# Designing a minibinder for a bacterial four helix bundle protein

How does a small protein hold on to a surface that is partly oily and partly charged? Our target, a bacterial four helix bundle protein, poses this problem with a largely helical site where leucines, a valine and aromatic rings lie among arginines and acidic side chains. Covering nonpolar surface is generally rewarding, but burying a charge without a partner is costly.

Target sequence: MSEVGRRKSEVSPRSESPVKSGGLKSVADLRDRTFEFAVRCIRAAEALPVSRSGSVVSSLLIRCSSSVGANYRAARRARSSAEFVAKLGICEEECDEVIYWLQLSKALDLIKPAKLSALEKEADEILSIIVASIKSSRSKKK

Starting binder, 86 residues: MSKKLKKAIKKAIKAAEEGDVKGLKEAKKEVVEEVKKSGINSKNAKALIAVLKGIYMGQKGKRLSEKELKALIEIAKDKFKKLKNE

Backbone model:
Amino acid sequence: MSEVGRRKSEVSPRSESPVKSGGLKSVADLRDRTFEFAVRCIRAAEALPVSRSGSVVSSLLIRCSSSVGANYRAARRARSSAEFVAKLGICEEECDEVIYWLQLSKALDLIKPAKLSALEKEADEILSIIVASIKSSRSKKK
Amino acid sequence: MSKKLKKAIKKAIKAAEEGDVKGLKEAKKEVVEEVKKSGINSKNAKALIAVLKGIYMGQKGKRLSEKELKALIEIAKDKFKKLKNE
Repeated sequence: MSEVGRRKSEVSPRSESPVKSGGLKSVADLRDRTFEFAVRCIRAAEALPVSRSGSVVSSLLIRCSSSVGANYRAARRARSSAEFVAKLGICEEECDEVIYWLQLSKALDLIKPAKLSALEKEADEILSIIVASIKSSRSKKK
Repeated sequence: MSKKLKKAIKKAIKAAEEGDVKGLKEAKKEVVEEVKKSGINSKNAKALIAVLKGIYMGQKGKRLSEKELKALIEIAKDKFKKLKNE
């Protein structure tokens, strides 16, 4: 994932992109990717048991994962560098919380770790991209 | 469990109940340190630490409802009780 300073999907608003997938080279990929991530997190939440622990972790997981996608979309519509960084900061916080709720579900034995490994890897990758985008945007702003 | 560990856990739970984010940050660090010193490697200790970290993250971001906070605190209390019985 390259720096925001290039035309990363970059803050280039994608308005008429072709219907395709498979590339990781644009910001439009991350918009779709965070949406799909939220869907996968919701499915993981639906697999948790109906109990105090399962219910609270399920609620938090759904809300935080959906928020990553929503705030990434807001960052794409930012009208200034400062707004962009602020919205990505929210994405970072919410994604970090998703990682914690996934870890908590394992620590409470609510779901088998093997069922979450791919989702956790995806969460880590999304978080890394968000962090790099923030750093790149801050470097350009100096 | 050691008296220091028990005290640290009680401080963390009290801080969580009071919404004292700074106190929770400090107390959960103490819990992690005392668990390491004691050589405790149980599932209950790991779960307790994970719950305390989750409460801290959620309160810091102001993203926990009262109902969610209550539920997480009760889980922490349950794990504390189980840890005391180890």

The binder meets the site through helix 3, helix 4 and the loop between them. All structures and binding verdicts here are computed rather than measured. Each round alters the best design so far and is compared with it.

## Round 1: I75K

Problem: Does the binder bind better with I75K?

Solution: No, predicted binding is far worse. Ile75, on binder helix 4, packs against the target's Ser53 and Leu108, while the lysine variant has no reliable placement. A charge probably suits this partly oily spot poorly. We keep isoleucine.

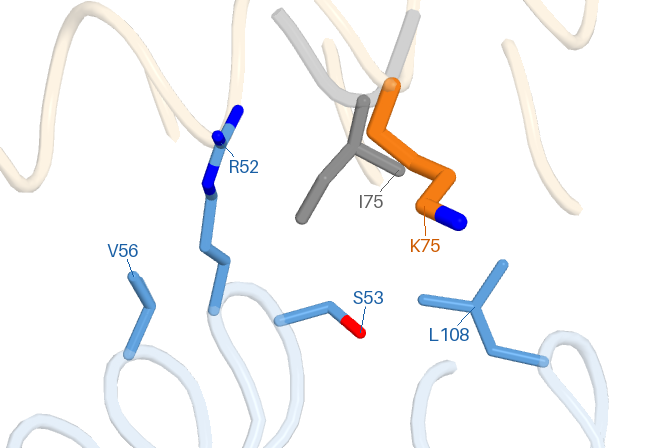
I75K near target Arg52, Ser53, Val56 and Leu108, with the old side chain gray, the new one orange and the target's residues blue. Only one of the repeated predictions is pictured each time, with dashes for its possible hydrogen bonds; only those that persist from model to model count as bonds in the text.

## Round 2: R63Y

Problem: Is binding lost with R63Y?

Solution: Yes, it is predicted to decline steeply. The binder's loop residue Arg63 forms salt bridges with target Glu93, Glu94 and Glu97. Tyrosine keeps a backbone hydrogen bond to the target's own Arg63, rests against target Leu60, Cys64 and Glu97, and hydrogen-bonds to that glutamate. These contacts apparently cannot replace a positive charge beside three acids, so arginine stays.

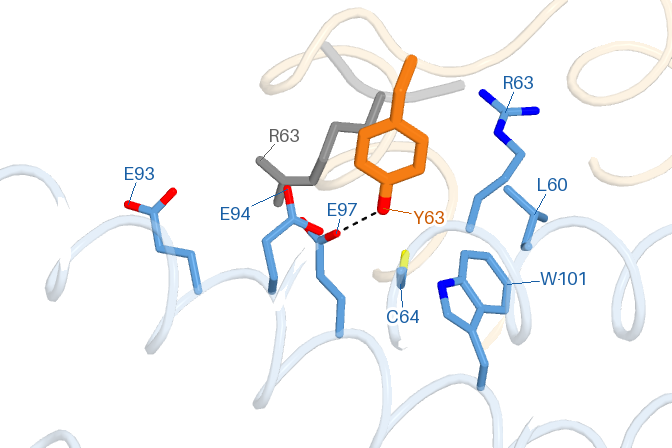
R63Y with target Leu60, Arg63, Cys64, Glu93, Glu94 and Glu97.

## Round 3: E68R

Problem: What's the verdict on E68R?

Solution: Unfavourable, with much weaker predicted binding. Glu68, on binder helix 4, lies against target Val56 and Leu60, hydrogen-bonds to target Ser59 and forms a salt bridge with target Arg63. The variant cannot be placed with confidence, plausibly because reversing the charge turns attraction into repulsion. Glutamate remains.

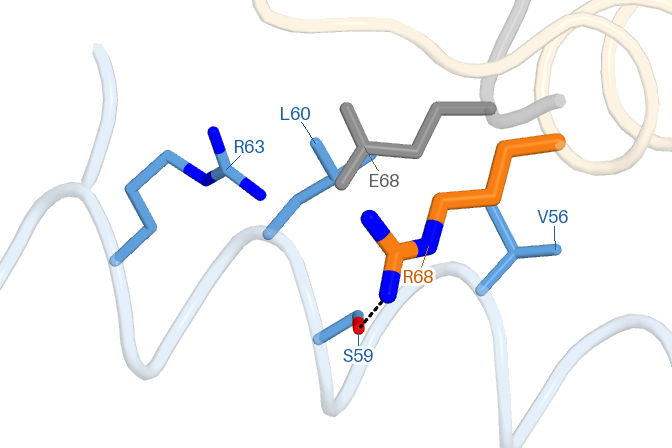
E68R with target Val56, Ser59, Leu60 and Arg63.

## Round 4: G54I

Problem: Could G54I cost the binder some of its grip?

Solution: Yes, the modelled grip loosens greatly. Gly54, on binder helix 3, only grazes target Trp101, and isoleucine leaves the binding arrangement uncertain. The helix may sit too close to the target to admit a branched side chain. We keep glycine.

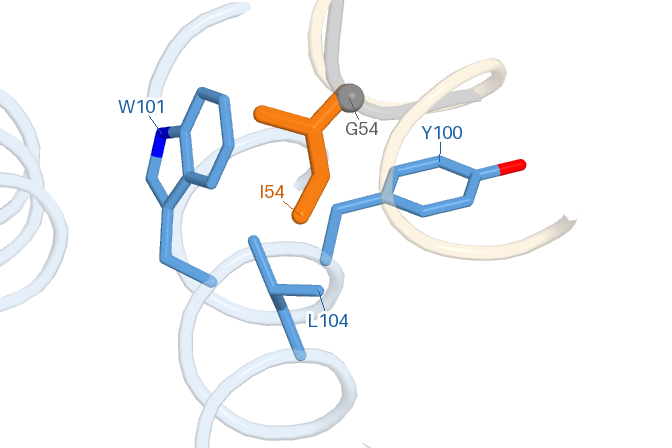
G54I laid onto the earlier design's pose, with target Tyr100, Trp101 and Leu104.

## Round 5: G58A and E68S

Problem: Is the variant with G58A and E68S worse at binding than the best design so far?

Solution: Yes, far worse in the prediction, with no dependable pose. Alanine adds a methyl group where Gly58, on binder helix 3, just brushes target Glu97. Serine removes the charge that binder Glu68 offers target Arg63. Either substitution could be responsible, and both are dropped.

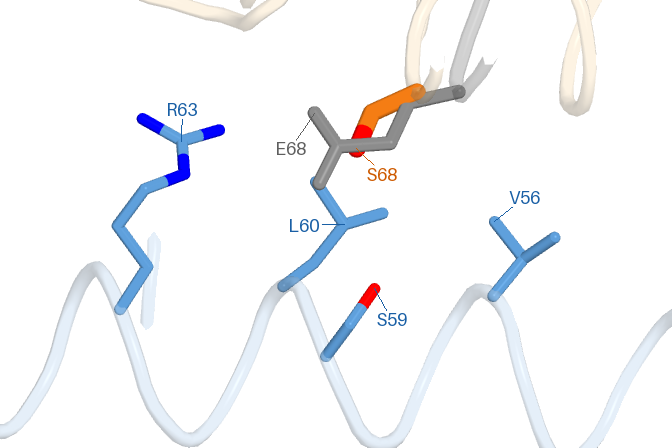
E68S with target Val56, Ser59, Leu60 and Arg63.

## Round 6: L72V

Problem: Does L72V make the binder bind better?

Solution: No, computed binding is much worse. Leu72, on binder helix 4, nestles against target Val56 and Trp101, whereas the valine variant finds no convincing placement. Valine is also nonpolar, but it is shorter and less suited to helices, so reach and shape probably matter. Leucine stays.

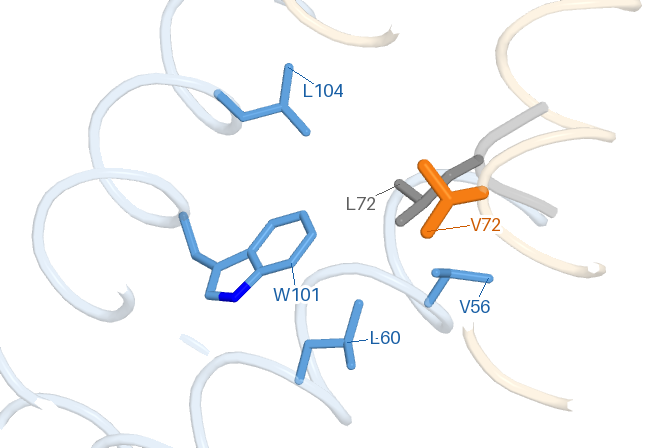
L72V with target Val56, Leu60, Trp101 and Leu104.

## Round 7: D78E

Problem: Is binding lost with D78E?

Solution: No, the prediction shows a gain. Both acids form a salt bridge from binder helix 4 to target Arg52, and binder Val51 now also touches target Leu108. Glutamate's extra methylene may ease the pairing, and it generally suits helices better than aspartate. D78E is carried forward.

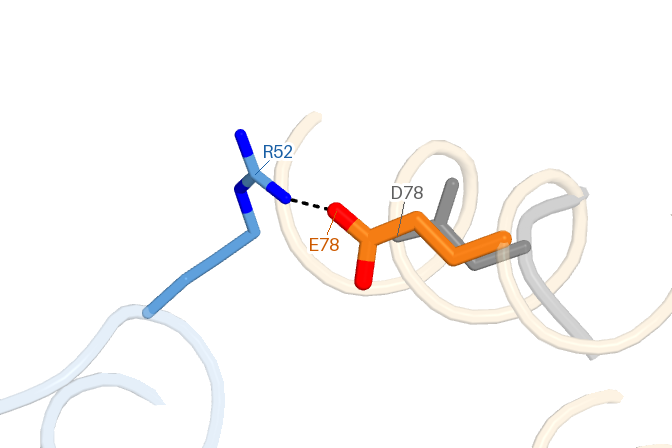
D78E with target Arg52.

## Round 8: A47L

Problem: What's the verdict on A47L?

Solution: Unfavourable, as predicted binding falls sharply. Ala47, on binder helix 3, skims target Ala107 and Leu108. Leucine packs against Ala107, but binder Val51 and Ile75 both lose contact with Leu108. The added bulk seems to prop the surfaces apart, and we keep alanine.

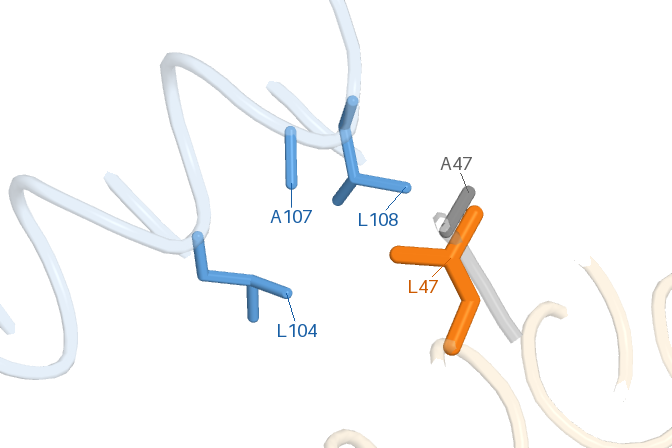
A47L with target Leu104, Ala107 and Leu108.

## Round 9: K62Y

Problem: Could K62Y cost the binder some grip?

Solution: Yes, the predicted grip loosens. Neither side chain at this binder loop position holds a steady target contact, and binder Gly54 even gains a backbone hydrogen bond to target Tyr100. The contacts do not explain the decline. Lysine stays.

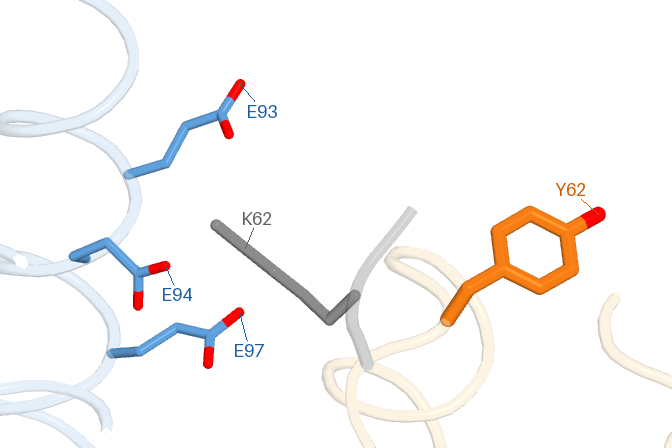
K62Y with target Glu93, Glu94 and Glu97.

## Round 10: I75H

Problem: Is the I75H variant worse at binding than the best design so far?

Solution: Yes, it is predicted to be far worse. Binder Ile75 now packs against target Arg52 as well as Ser53 and Leu108. Histidine, like lysine, yields no trustworthy pose, suggesting that this spot prefers a compact nonpolar side chain. Isoleucine remains.

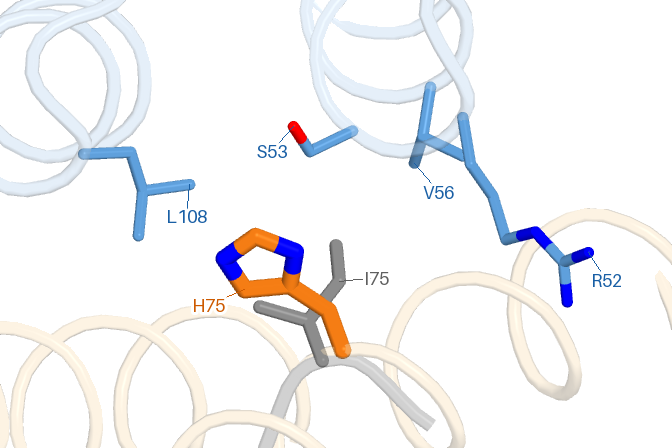
I75H with target Arg52, Ser53, Val56 and Leu108.

## Round 11: E78L

Problem: Does the binder bind better with E78L?

Solution: No, modelled binding is worse. Leucine gives up the salt bridge to target Arg52 and finds no lasting contact in return. Binder Ile75 also loses Arg52, and binder Lys43 loses its salt bridge to target Asp109. The acid appears to help seat the wider interface, so we keep it.

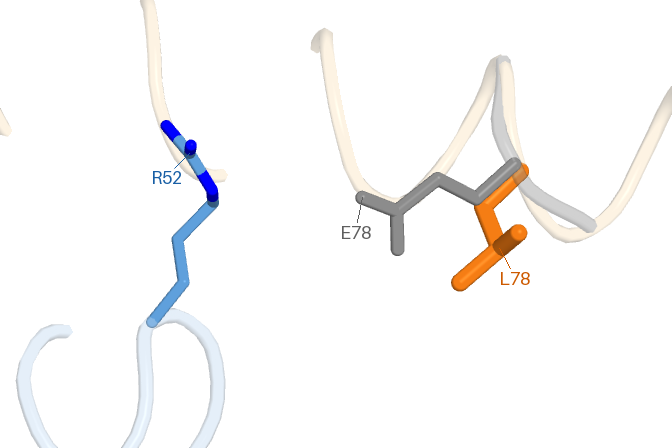
E78L with target Arg52.

## Round 12: E68Q

Problem: Is binding lost with E68Q?

Solution: Yes, the expected decline is large. Glutamine retains target Val56 and Ser59 but loses Leu60 and the salt bridge to target Arg63, which now lies close to the binder's like-charged Arg63. Binder Met57 gains contact with target Glu97, while binder Val51 and Ile75 lose target Leu108 and Arg52, respectively. Since glutamine is nearly glutamate's shape, the missing charge is the likely cause. Glutamate stays.

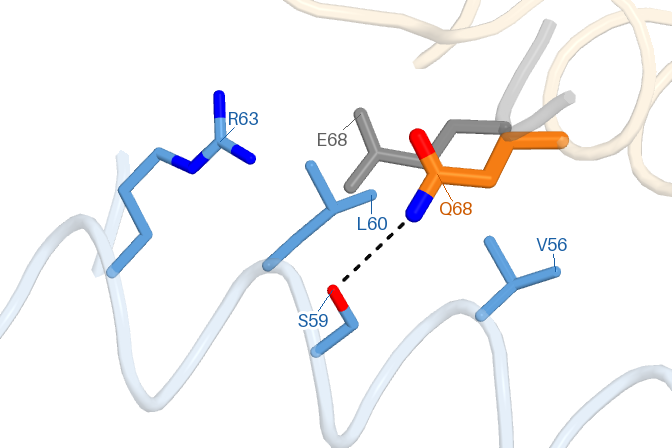
E68Q with target Val56, Ser59, Leu60 and Arg63.

## Round 13: A50L

Problem: What's the verdict on A50L?

Solution: Favourable: predicted binding improves. Ala50, on binder helix 3, makes a backbone hydrogen bond to target Tyr100. Leucine preserves it and also packs against that tyrosine, although binder Val51 loses target Leu108. Unlike position 47, this spot seems to have room for more hydrocarbon. A50L is carried forward.

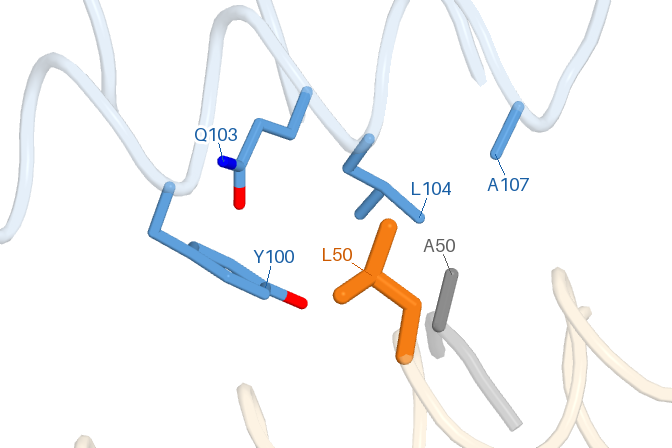
A50L with target Tyr100, Gln103, Leu104 and Ala107.

## Round 14: L72Q

Problem: Could L72Q cost the binder some of its hold?

Solution: Yes, the computed hold is much looser. Glutamine still touches target Val56 but loses Trp101, and binder Glu74 slips away from target Arg52. Together with the valine result, this suggests that the position needs both reach and nonpolar character. We keep leucine.

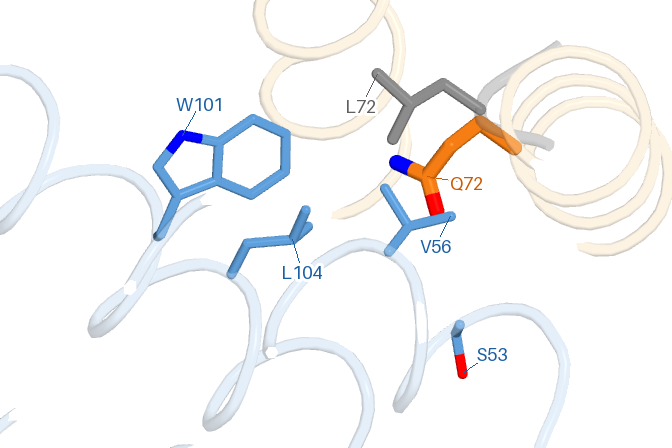
L72Q with target Ser53, Val56, Trp101 and Leu104.

## Round 15: L64F and K79Q

Problem: Is the variant with L64F and K79Q worse at binding than the best design so far?

Solution: No, it is predicted to be better. At this stage the binder's loop residue Leu64 packs only against target Leu60, while phenylalanine reaches Trp101 too. On binder helix 4, Gln79 settles against target Leu108, which lysine scarcely touched, and binder Lys43 gains contact with target Ala107. A broader ring and one less charge beside a leucine could each help, but we cannot divide the credit. Both are carried forward.

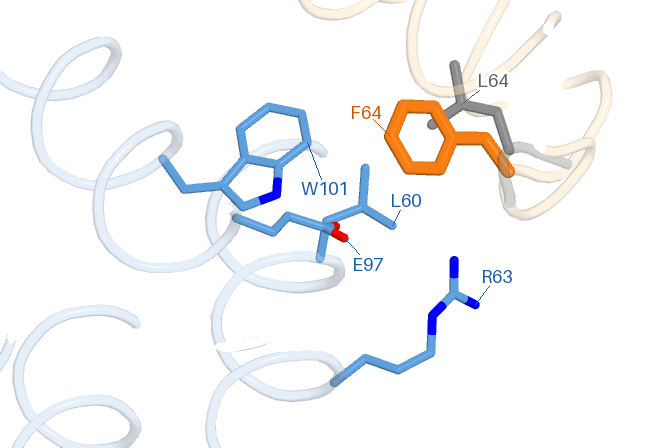
L64F with target Leu60, Arg63, Glu97 and Trp101.

## Round 16: Y56R and G61T

Problem: Does the binder bind better with Y56R and G61T?

Solution: No, predicted binding is about the same. Both positions are on binder helix 3, and neither engages the target steadily before or after, which may explain the indifference. Neither substitution is kept.

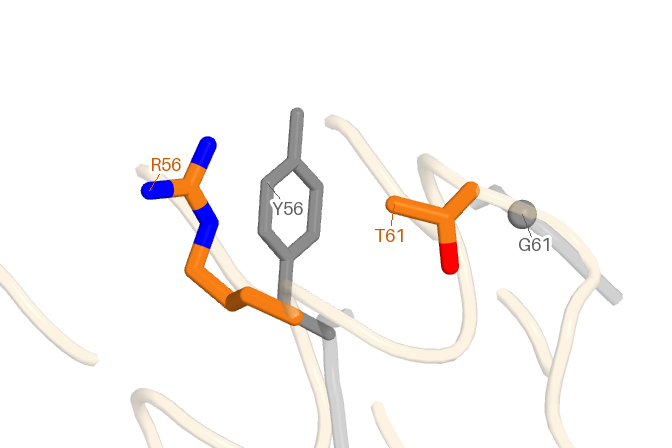
Y56R and G61T, with no target residue close enough to be drawn.

## Round 17: R63K

Problem: Is binding lost with R63K?

Solution: No, it is preserved in the prediction. The binder's Arg63 by now makes only glancing contact with target Arg63. Lysine forms a backbone hydrogen bond to that target residue and salt bridges to target Glu94 and Glu97, while binder Val51 gains target Leu104. These extra contacts bring no clear advantage. Either positive side chain seems acceptable, and arginine stays.

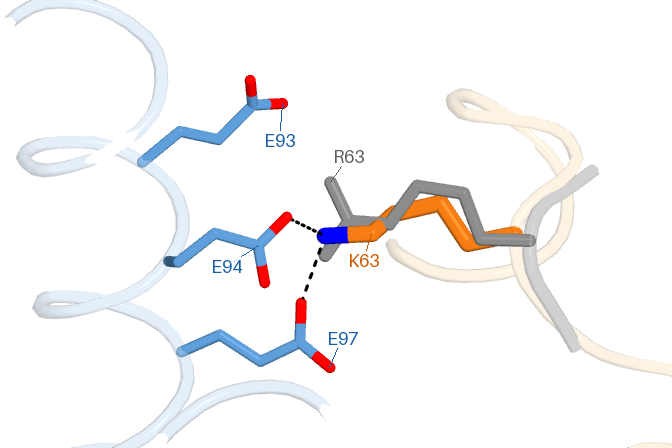
R63K with target Glu93, Glu94 and Glu97.

## The resulting design

The best design overall carries D78E, A50L, L64F and K79Q. It is predicted to bind far better than the starting binder, and its interface is modelled with confidence.

Final sequence: MSKKLKKAIKKAIKAAEEGDVKGLKEAKKEVVEEVKKSGINSKNAKALILVLKGIYMGQKGKRFSEKELKALIEIAKEQFKKLKNE

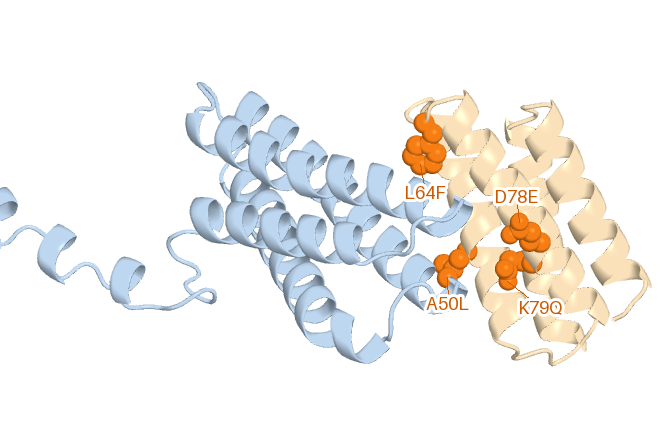
The whole final complex, with the target pale blue, the binder pale orange and the side chains that differ from the start as orange spheres.

## What does this target want from a binder?

The predictions favour a closely fitted nonpolar centre. Binder Leu50 covers target Tyr100, Gln103 and Leu104, with binder Lys53 and Met57 also against Tyr100. Binder Leu72 meets target Val56 and Trp101, and binder Ile75 meets target Arg52, Ser53 and Leu108. Phenylalanine at binder position 64 and glutamine at 79 are favoured as a pair.

Around this centre, the predictions favour complementary charges: glutamate at binder position 68 for target Arg63, glutamate at 78 for target Arg52, and arginine or lysine at 63 near the target's glutamates. Binder Lys43 also pairs with target Asp109, though it is never varied.

The predictions argue against bulk at binder positions 47 and 54, polar side chains at 72 and 75, a shorter one at 72, and tyrosine at 62 or 63. They also disfavour removing the acid at 68 or 78.